# Mutating a nanobody against an IS4 family transposase

A lone tryptophan sits on a β-strand in this binding site, in the company of an arginine and a glutamate. Nearby, a helix presents acidic side chains followed by a short, mostly nonpolar stretch. The target is an IS4 family transposase from Thiorhodococcus drewsii, possibly just one domain of it, and the binder is a 116-residue nanobody. All structures and binding outcomes described here come from computational prediction, not from measurement.

Target sequence: MQWAVSVPSPSRSVCSQGGDYVLGLKGNQSTLQEPVEDFFTTAVAGQFAGVAHAYTEETDKDHGRLEIRRYWIMEDLRTLPNAARWAGLRSIGMVERTCWQDGVQSVEQRDFIASIGADAQRFATAVRGTGA

Starting nanobody: EVQLQASGGGLVQAGGSLRLSCAASRSISNSYFMGWYRQAPGKQRELVASISRSGRLKYPDSVKGRFAISRDNAENTVYLQMNSLKPEDTAVYYCNTGYGYYGNFWGQGTQVTVSS

The two are predicted to dock like this:
Amino acid sequence: MQWAVSVPSPSRSVCSQGGDYVLGLKGNQSTLQEPVEDFFTTAVAGQFAGVAHAYTEETDKDHGRLEIRRYWIMEDLRTLPNAARWAGLRSIGMVERTCWQDGVQSVEQRDFIASIGADAQRFATAVRGTGA
Amino acid sequence: EVQLQASGGGLVQAGGSLRLSCAASRSISNSYFMGWYRQAPGKQRELVASISRSGRLKYPDSVKGRFAISRDNAENTVYLQMNSLKPEDTAVYYCNTGYGYYGNFWGQGTQVTVSS
């Protein structure tokens, strides 16, 4: 499975063997970027109460550094405008990376659209393949 | 640990205005969510204004056009300007900010009472 790493793009890479994609959303360039951000911002604030999703996390510890990556993916796209215009779009996902080092915390969140179902392990594998 | 101090509530007549403040003990420049909620007695807490991770503002229809959320990163403070107040806006108002899954913090409420 081959993953595309840039959105929006004039073309999207699709894995030739599966036809699936997991694409990161960039700010201010996509009609889906803002609705997906709004959705996950609200969902995280409510700790995903009442939000059907799949979840997994990974922890990495290395000599005074602790990193946790948290993955959420869901198939309920009913609140997303124009979702049907995206070929094969089936799910949205979010990755939160929290890192502690030398007493300093950093947090990064990245949003994704995908053609796969709400399978958190498959989503995490795809995100790792994009260098995220 | 983040402390949030909400203030600025009070008694106001219908049609009046109030400005609520929420001072944070940690820089808000890195927060990914800032929101104001309200809760009337016996009701569930409801969102009335928020700032998203990218700075986009959202309001429910019940307050849209009357309430405005803003922030001042230098003062670590989030504001809620409330105009054209109605008796149904009477509630305890709470601020909330998020810095990630682990960092979702709530302030003490401030009472807003709108008399007819």

Numbering runs sequentially along each chain, with no antibody scheme applied. In the starting model, the nanobody's CDR1 lays Y32 against target Q109 and F33 against T41 and A45. CDR2 points R53 and R56 at the target's acidic residues, while Y101 in CDR3 rests on target R70 and W72. Each mutant is built on, and compared with, the best design so far, which I call the parent.

## Y102T

Y102T gives a predicted gain. In the parent, this CDR3 tyrosine lies against target R70, which the threonine only grazes. The ring's contact is evidently dispensable, though the contacts do not explain why shedding it helps. T102 is carried forward.

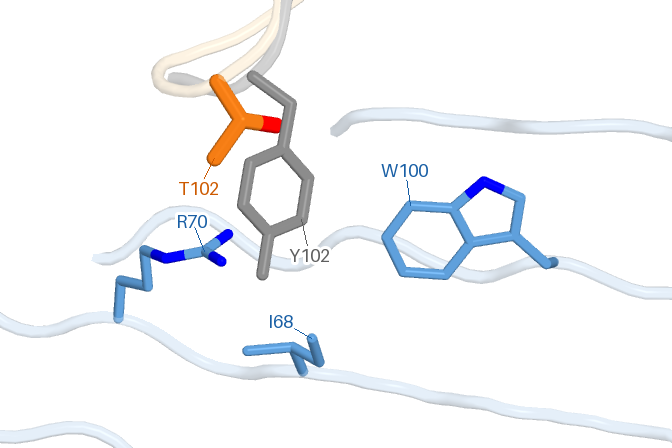
Y102T near target I68, R70 and W100, with the old side chain in gray, the new one in orange and target residues in blue. In every panel, a dashed line is a polar contact in that particular model; some don't hold up in repeat predictions, and the text doesn't count them.

## R53L

The R53L mutant ranks worse. R53, in CDR2, forms salt bridges with target E37 and D111 and hydrogen-bonds to Q109; with leucine there, the model cannot place the binder reliably. Leucine offers neither charge nor a side-chain hydrogen-bond donor, so it is probably a poor partner for these carboxylates. R53 stays.

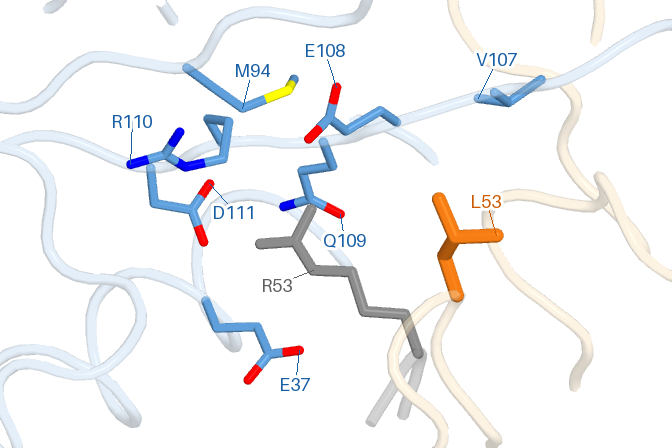
R53L among target residues including E37, Q109 and D111.

## F33N/T102I

Together, F33N and T102I are inferior by the score. In CDR1, F33 sits against target T41, which asparagine hardly reaches. In CDR3, isoleucine makes no consistent contact where threonine brushed R70. Binder R26 picks up a hydrogen bond to target Q105, but Y101 leaves target F48. Less cover over T41 is a plausible cause, although the two mutations cannot be separated. Neither is kept.

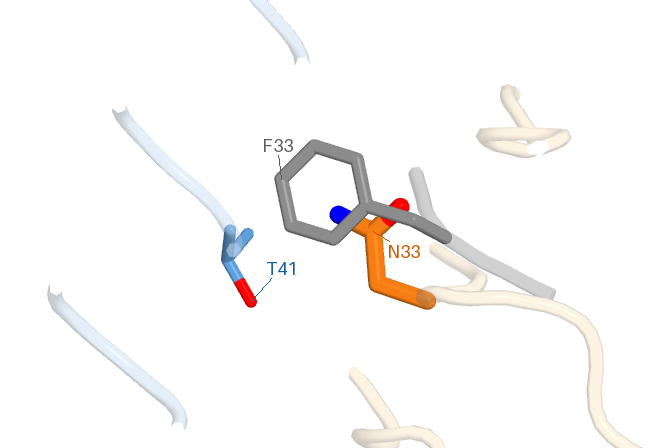
F33N beside target T41.

## F33L/Y99L

F33L/Y99L brings a large predicted loss. The parent has F33 on target T41 and Y99, in CDR3, just skimming V107, whereas the mutant has no dependable pose. Leucine preserves hydrophobicity but not the flat shape of a ring, which may matter for the interface or for the loops themselves. Either mutation could be responsible, and both are dropped.

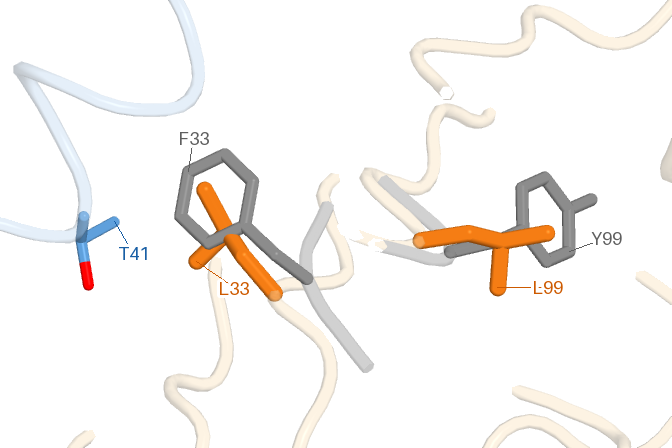
F33L/Y99L, with target T41 drawn.

## R56S

With R56S, the design ranks worse. This CDR2 arginine lies along target E34 and pairs with E37 and D38, all on the helix. Serine is short and neutral, and the mutant's placement becomes uncertain. The acidic face of the helix seems to call for reach and positive charge here, so R56 remains.

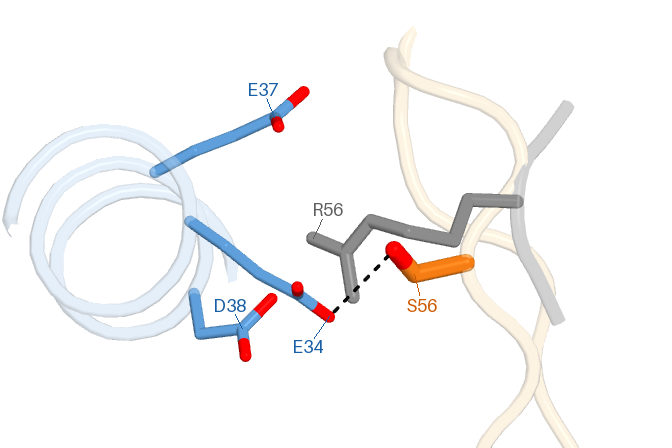
R56S facing target E34, E37 and D38.

## G100E

G100E is far inferior by the score. The CDR3 glycine lies close to target V44, E96 and V107, touching them only lightly, and the glutamate mutant finds no convincing pose. A side chain may simply not fit, and a negative one would also be unwelcome next to E96. The glycine is retained.

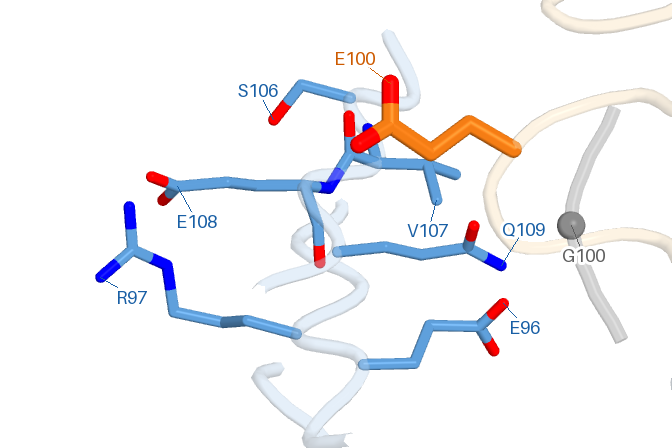
G100E laid onto the parent's pose, near target E96, V107 and Q109.

## Y32R/G98L

The Y32R/G98L mutant ranks better, and its pose shifts. Where Y32 in CDR1 leaned only on target Q109, arginine lies along F40, T41 and Q109, hydrogen-bonds to Q109 and forms a salt bridge with D111. In CDR3, G98 had no lasting contact, while leucine covers target V44 and A45. Meanwhile, binder R53 gives up its hydrogen bond to Q109, and N104 lets go of A45.

Both mutations make chemical sense, one bringing positive charge to an aspartate and the other a hydrocarbon to a nonpolar turn of helix. This comparison cannot divide the credit, and the pair goes forward together.

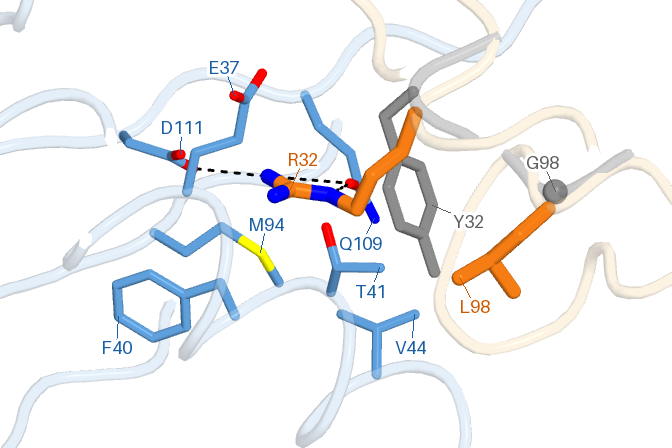
Y32R/G98L, with the old binder laid onto the new pose, near target F40, T41, V44, Q109 and D111.

## Y101F

Y101F leaves the ranking essentially unchanged. Like the CDR3 tyrosine, phenylalanine nestles against target Q47, F48 and W72 and keeps the backbone hydrogen bond to E96. The one to Q47 disappears, as do binder R32's contact with T41 and L98's with V44. The hydroxyl appears to add little, but with nothing gained the parent keeps Y101.

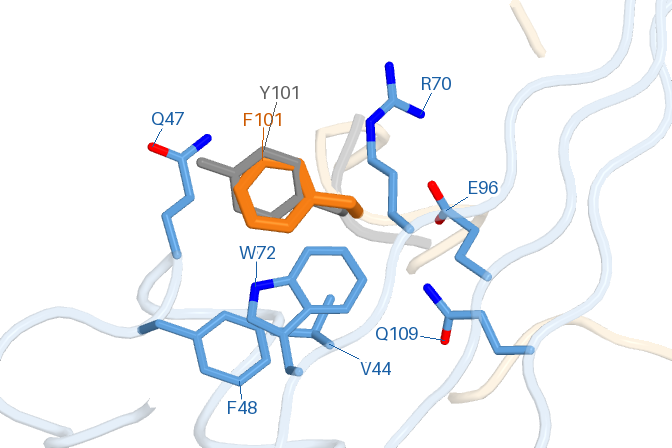
Y101F among target Q47, F48, R70, W72 and E96.

## Y101R

For Y101R, the predicted loss is large. The tyrosine's packing on target Q47, F48 and W72 gives way to a binder with no well-defined position. Since phenylalanine is tolerated, the aromatic ring is probably what this spot favors, and a positive charge near target R70 may add to the trouble. Y101 stays.

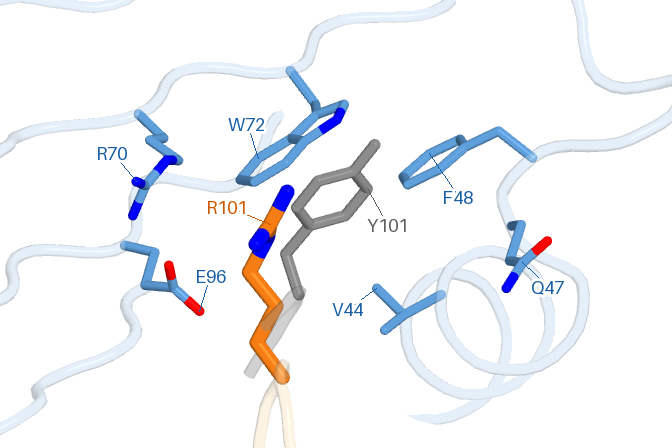
Y101R near target F48, R70, W72 and E96.

## L98F

L98F is inferior by the score, even though phenylalanine reaches target T41 as well as leucine's V44 and A45. Binder R53 gains a salt bridge to E37, Y99 gains a backbone hydrogen bond to Q109, and Y101 trades target F48 for R70. These contacts do not readily explain the loss; perhaps the larger ring nudges CDR3 out of its preferred fit. Leucine is kept.

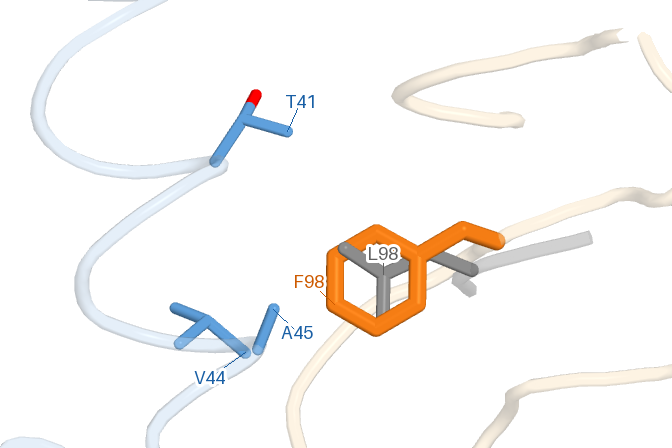
L98F against target T41, V44 and A45.

## S52R

A predicted gain follows from S52R. The CDR2 serine hydrogen-bonds to target E37, whereas arginine stretches along E37 and forms a salt bridge with D38. The neighbors adjust: binder R56 swaps its salt bridge to E34 for a hydrogen bond to that residue's backbone, R32 reaches V44, and Y101 moves from Q47 and F48 to R70. The likely benefit is another long, positive side chain on the acidic helix. R52 joins the parent.

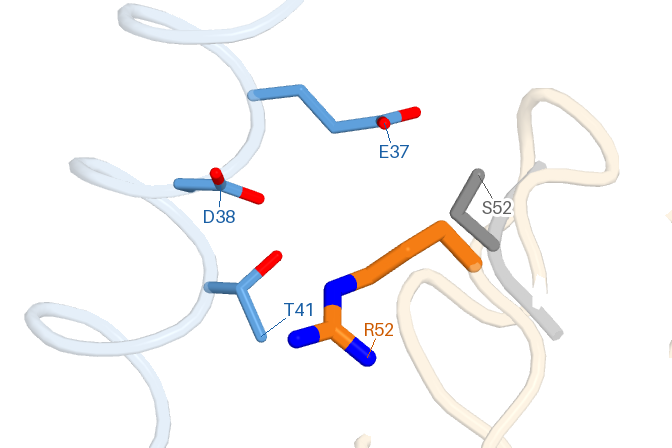
S52R beside target E37, D38 and T41.

## K58R/L98N

The double mutant K58R/L98N ranks far worse. At position 58 in CDR2, arginine preserves lysine's salt bridge to target D38. At 98, asparagine only brushes T41, V44 and A45, all of which leucine covers in this parent. Binder R32 also loses V44, R52 comes off E37 and R56 drops its bond to the E34 backbone, though Y101 regains Q47. I suspect the polar amide on the nonpolar patch, but K58R is not tested alone. Both mutations are discarded.

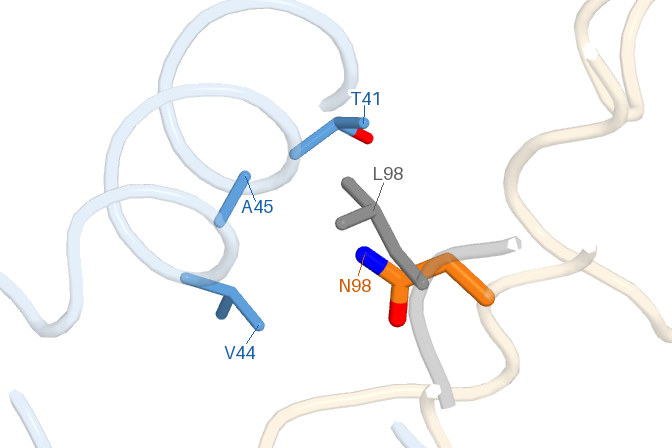
L98N opposite target T41, V44 and A45.

## K58E

K58E is superior by the score. Lysine's salt bridge to target D38 disappears, and the glutamate has no persistent partner on the target. The new contacts are elsewhere, with binder R32 and R53 both forming salt bridges to E37. In exchange, R32 leaves V44, and R52 and S54 lose contacts with E37.

With R52 and R56 close by, the lysine may have been surplus positive charge, and an acid could help the arginines settle. That is only an inference, but a salt bridge in a model is clearly not always worth preserving. E58 is carried forward.

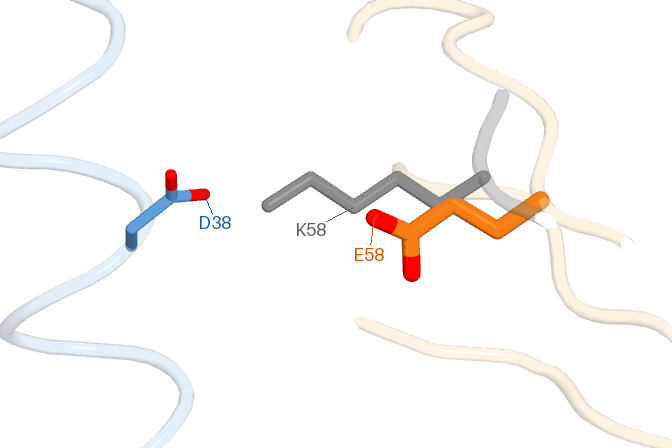
K58E near target D38.

## R32T/L98V

R32T/L98V comes with a large predicted loss. In the parent, R32 bridges target E37 and D111 while lying on F40, T41 and Q109, and L98 covers T41, V44 and A45. With two shorter, β-branched residues, no trustworthy pose emerges. Lost charge, lost reach or both could account for it, and neither mutation is adopted.

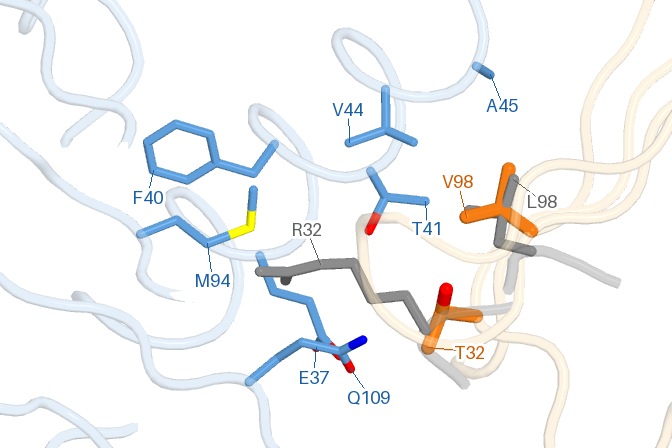
R32T/L98V near target E37, F40, T41, V44, A45 and Q109.

## R32G

On its own, R32G ranks far worse. Glycine retains just a glancing contact with target T41, without the arginine's salt bridges, packing or hydrogen bond to Q109. Binder R53 also disengages from E37, and Y99 loses its hydrogen bond to Q105. This single mutation shows how much the parent depends on R32, which seems to steady its neighbors too and is retained.

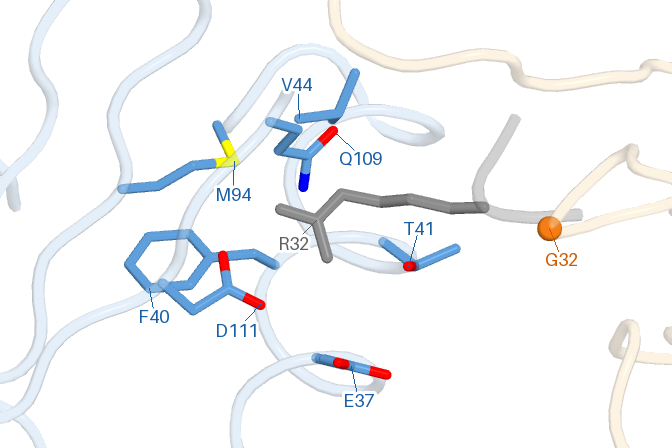
R32G among target E37, F40, T41, Q109 and D111.

## R32N

The R32N mutant is far inferior by the score. Asparagine scarcely meets target T41 and replaces neither salt bridge. The pose shifts, bringing binder F33 onto A45, R52 against D38 and Y101 onto M94, while R26 loses Q105 and R53 loses E37. Polarity alone appears insufficient without arginine's length and charge, so the parent stands.

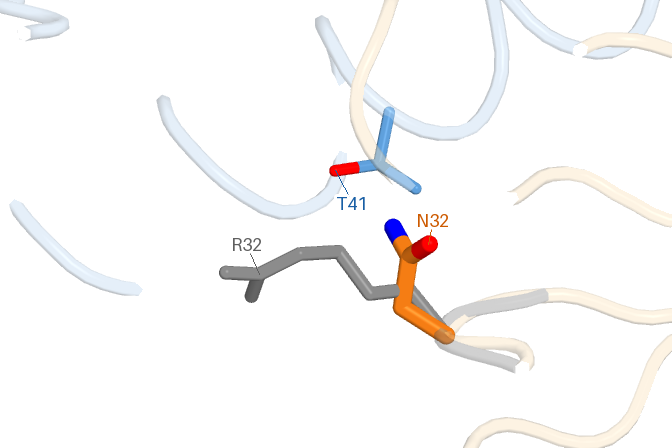
R32N beside target T41, with the old binder laid onto the new pose.

## G100V

G100V produces a large predicted loss. In this parent, the glycine backbone hydrogen-bonds to target Q109; with valine, the model no longer settles on a pose. Since an acidic and a nonpolar replacement both fare badly, the simplest reading is that CDR3 needs glycine's small size or backbone freedom here. G100 stays.

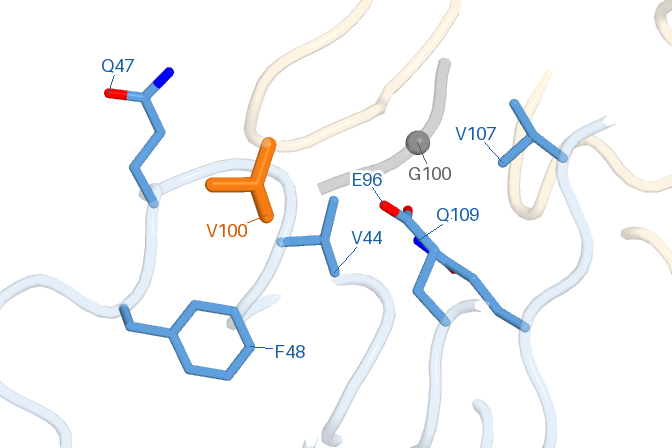
G100V laid onto the parent's pose, near target V44, E96, V107 and Q109.

## R32L

R32L ranks far worse. Leucine still packs against target Q109, but lacks arginine's contacts with F40 and T41 and its salt bridges to E37 and D111. Binder Y101 gains V44, while L98 loses T41 and Y99 parts from Q105 and V107. Hydrophobic bulk seems no substitute for a long chain with a charged tip, and R32 is kept.

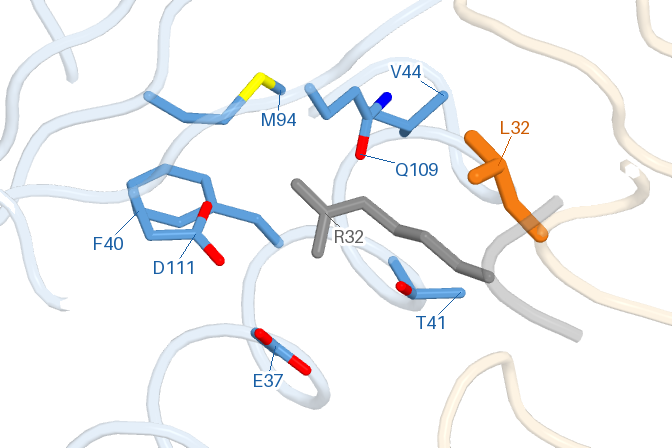
R32L among target E37, F40, T41, Q109 and D111.

## The resulting design

The best design overall is the parent established by K58E, which carries Y32R/S52R/K58E/G98L/Y102T. It ranks far better than the starting nanobody, and its interface is predicted with confidence.

Final nanobody: EVQLQASGGGLVQAGGSLRLSCAASRSISNSRFMGWYRQAPGKQRELVASIRRSGRLEYPDSVKGRFAISRDNAENTVYLQMNSLKPEDTAVYYCNTLYGYTGNFWGQGTQVTVSS

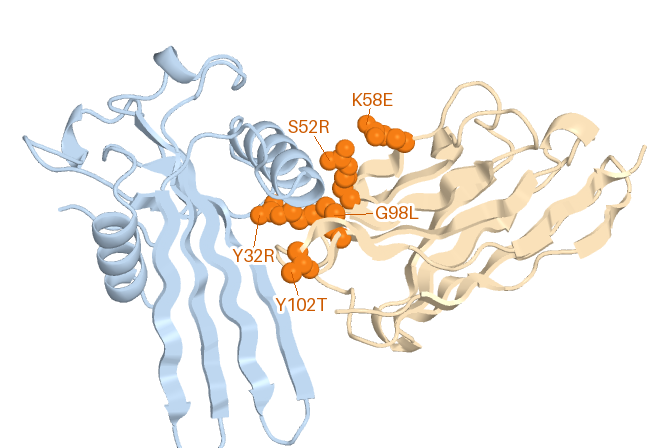
The whole final complex, with the target in pale blue, the binder in pale orange and side chains that differ from the start as orange spheres.

## What this target wants

The predictions favor long, positive side chains facing target E34, E37, D38 and D111. Binder R32 is the clearest case, linking E37 on the helix to D111 on a strand while packing on F40, T41 and Q109. R53 spans the same two acids, R52 pairs with D38, and R56 engages E34 and D38. The preference is position-specific, since glutamate outranks lysine at 58 in the presence of R52.

Over target T41, V44 and A45, the models prefer leucine at binder position 98. F33 on T41 and Y99 on Q105 and V107 are worth keeping, although they were only changed in double mutants. CDR3 does best with glycine at 100, its backbone bonded to Q109, and with tyrosine or phenylalanine at 101 against W72. At 102, the small threonine is favored over tyrosine and ends up making a backbone hydrogen bond to Q47.

On these predictions, avoid short or uncharged replacements for R32, R53 and R56, a side chain at 100, a bulky ring at 98 and arginine at 101.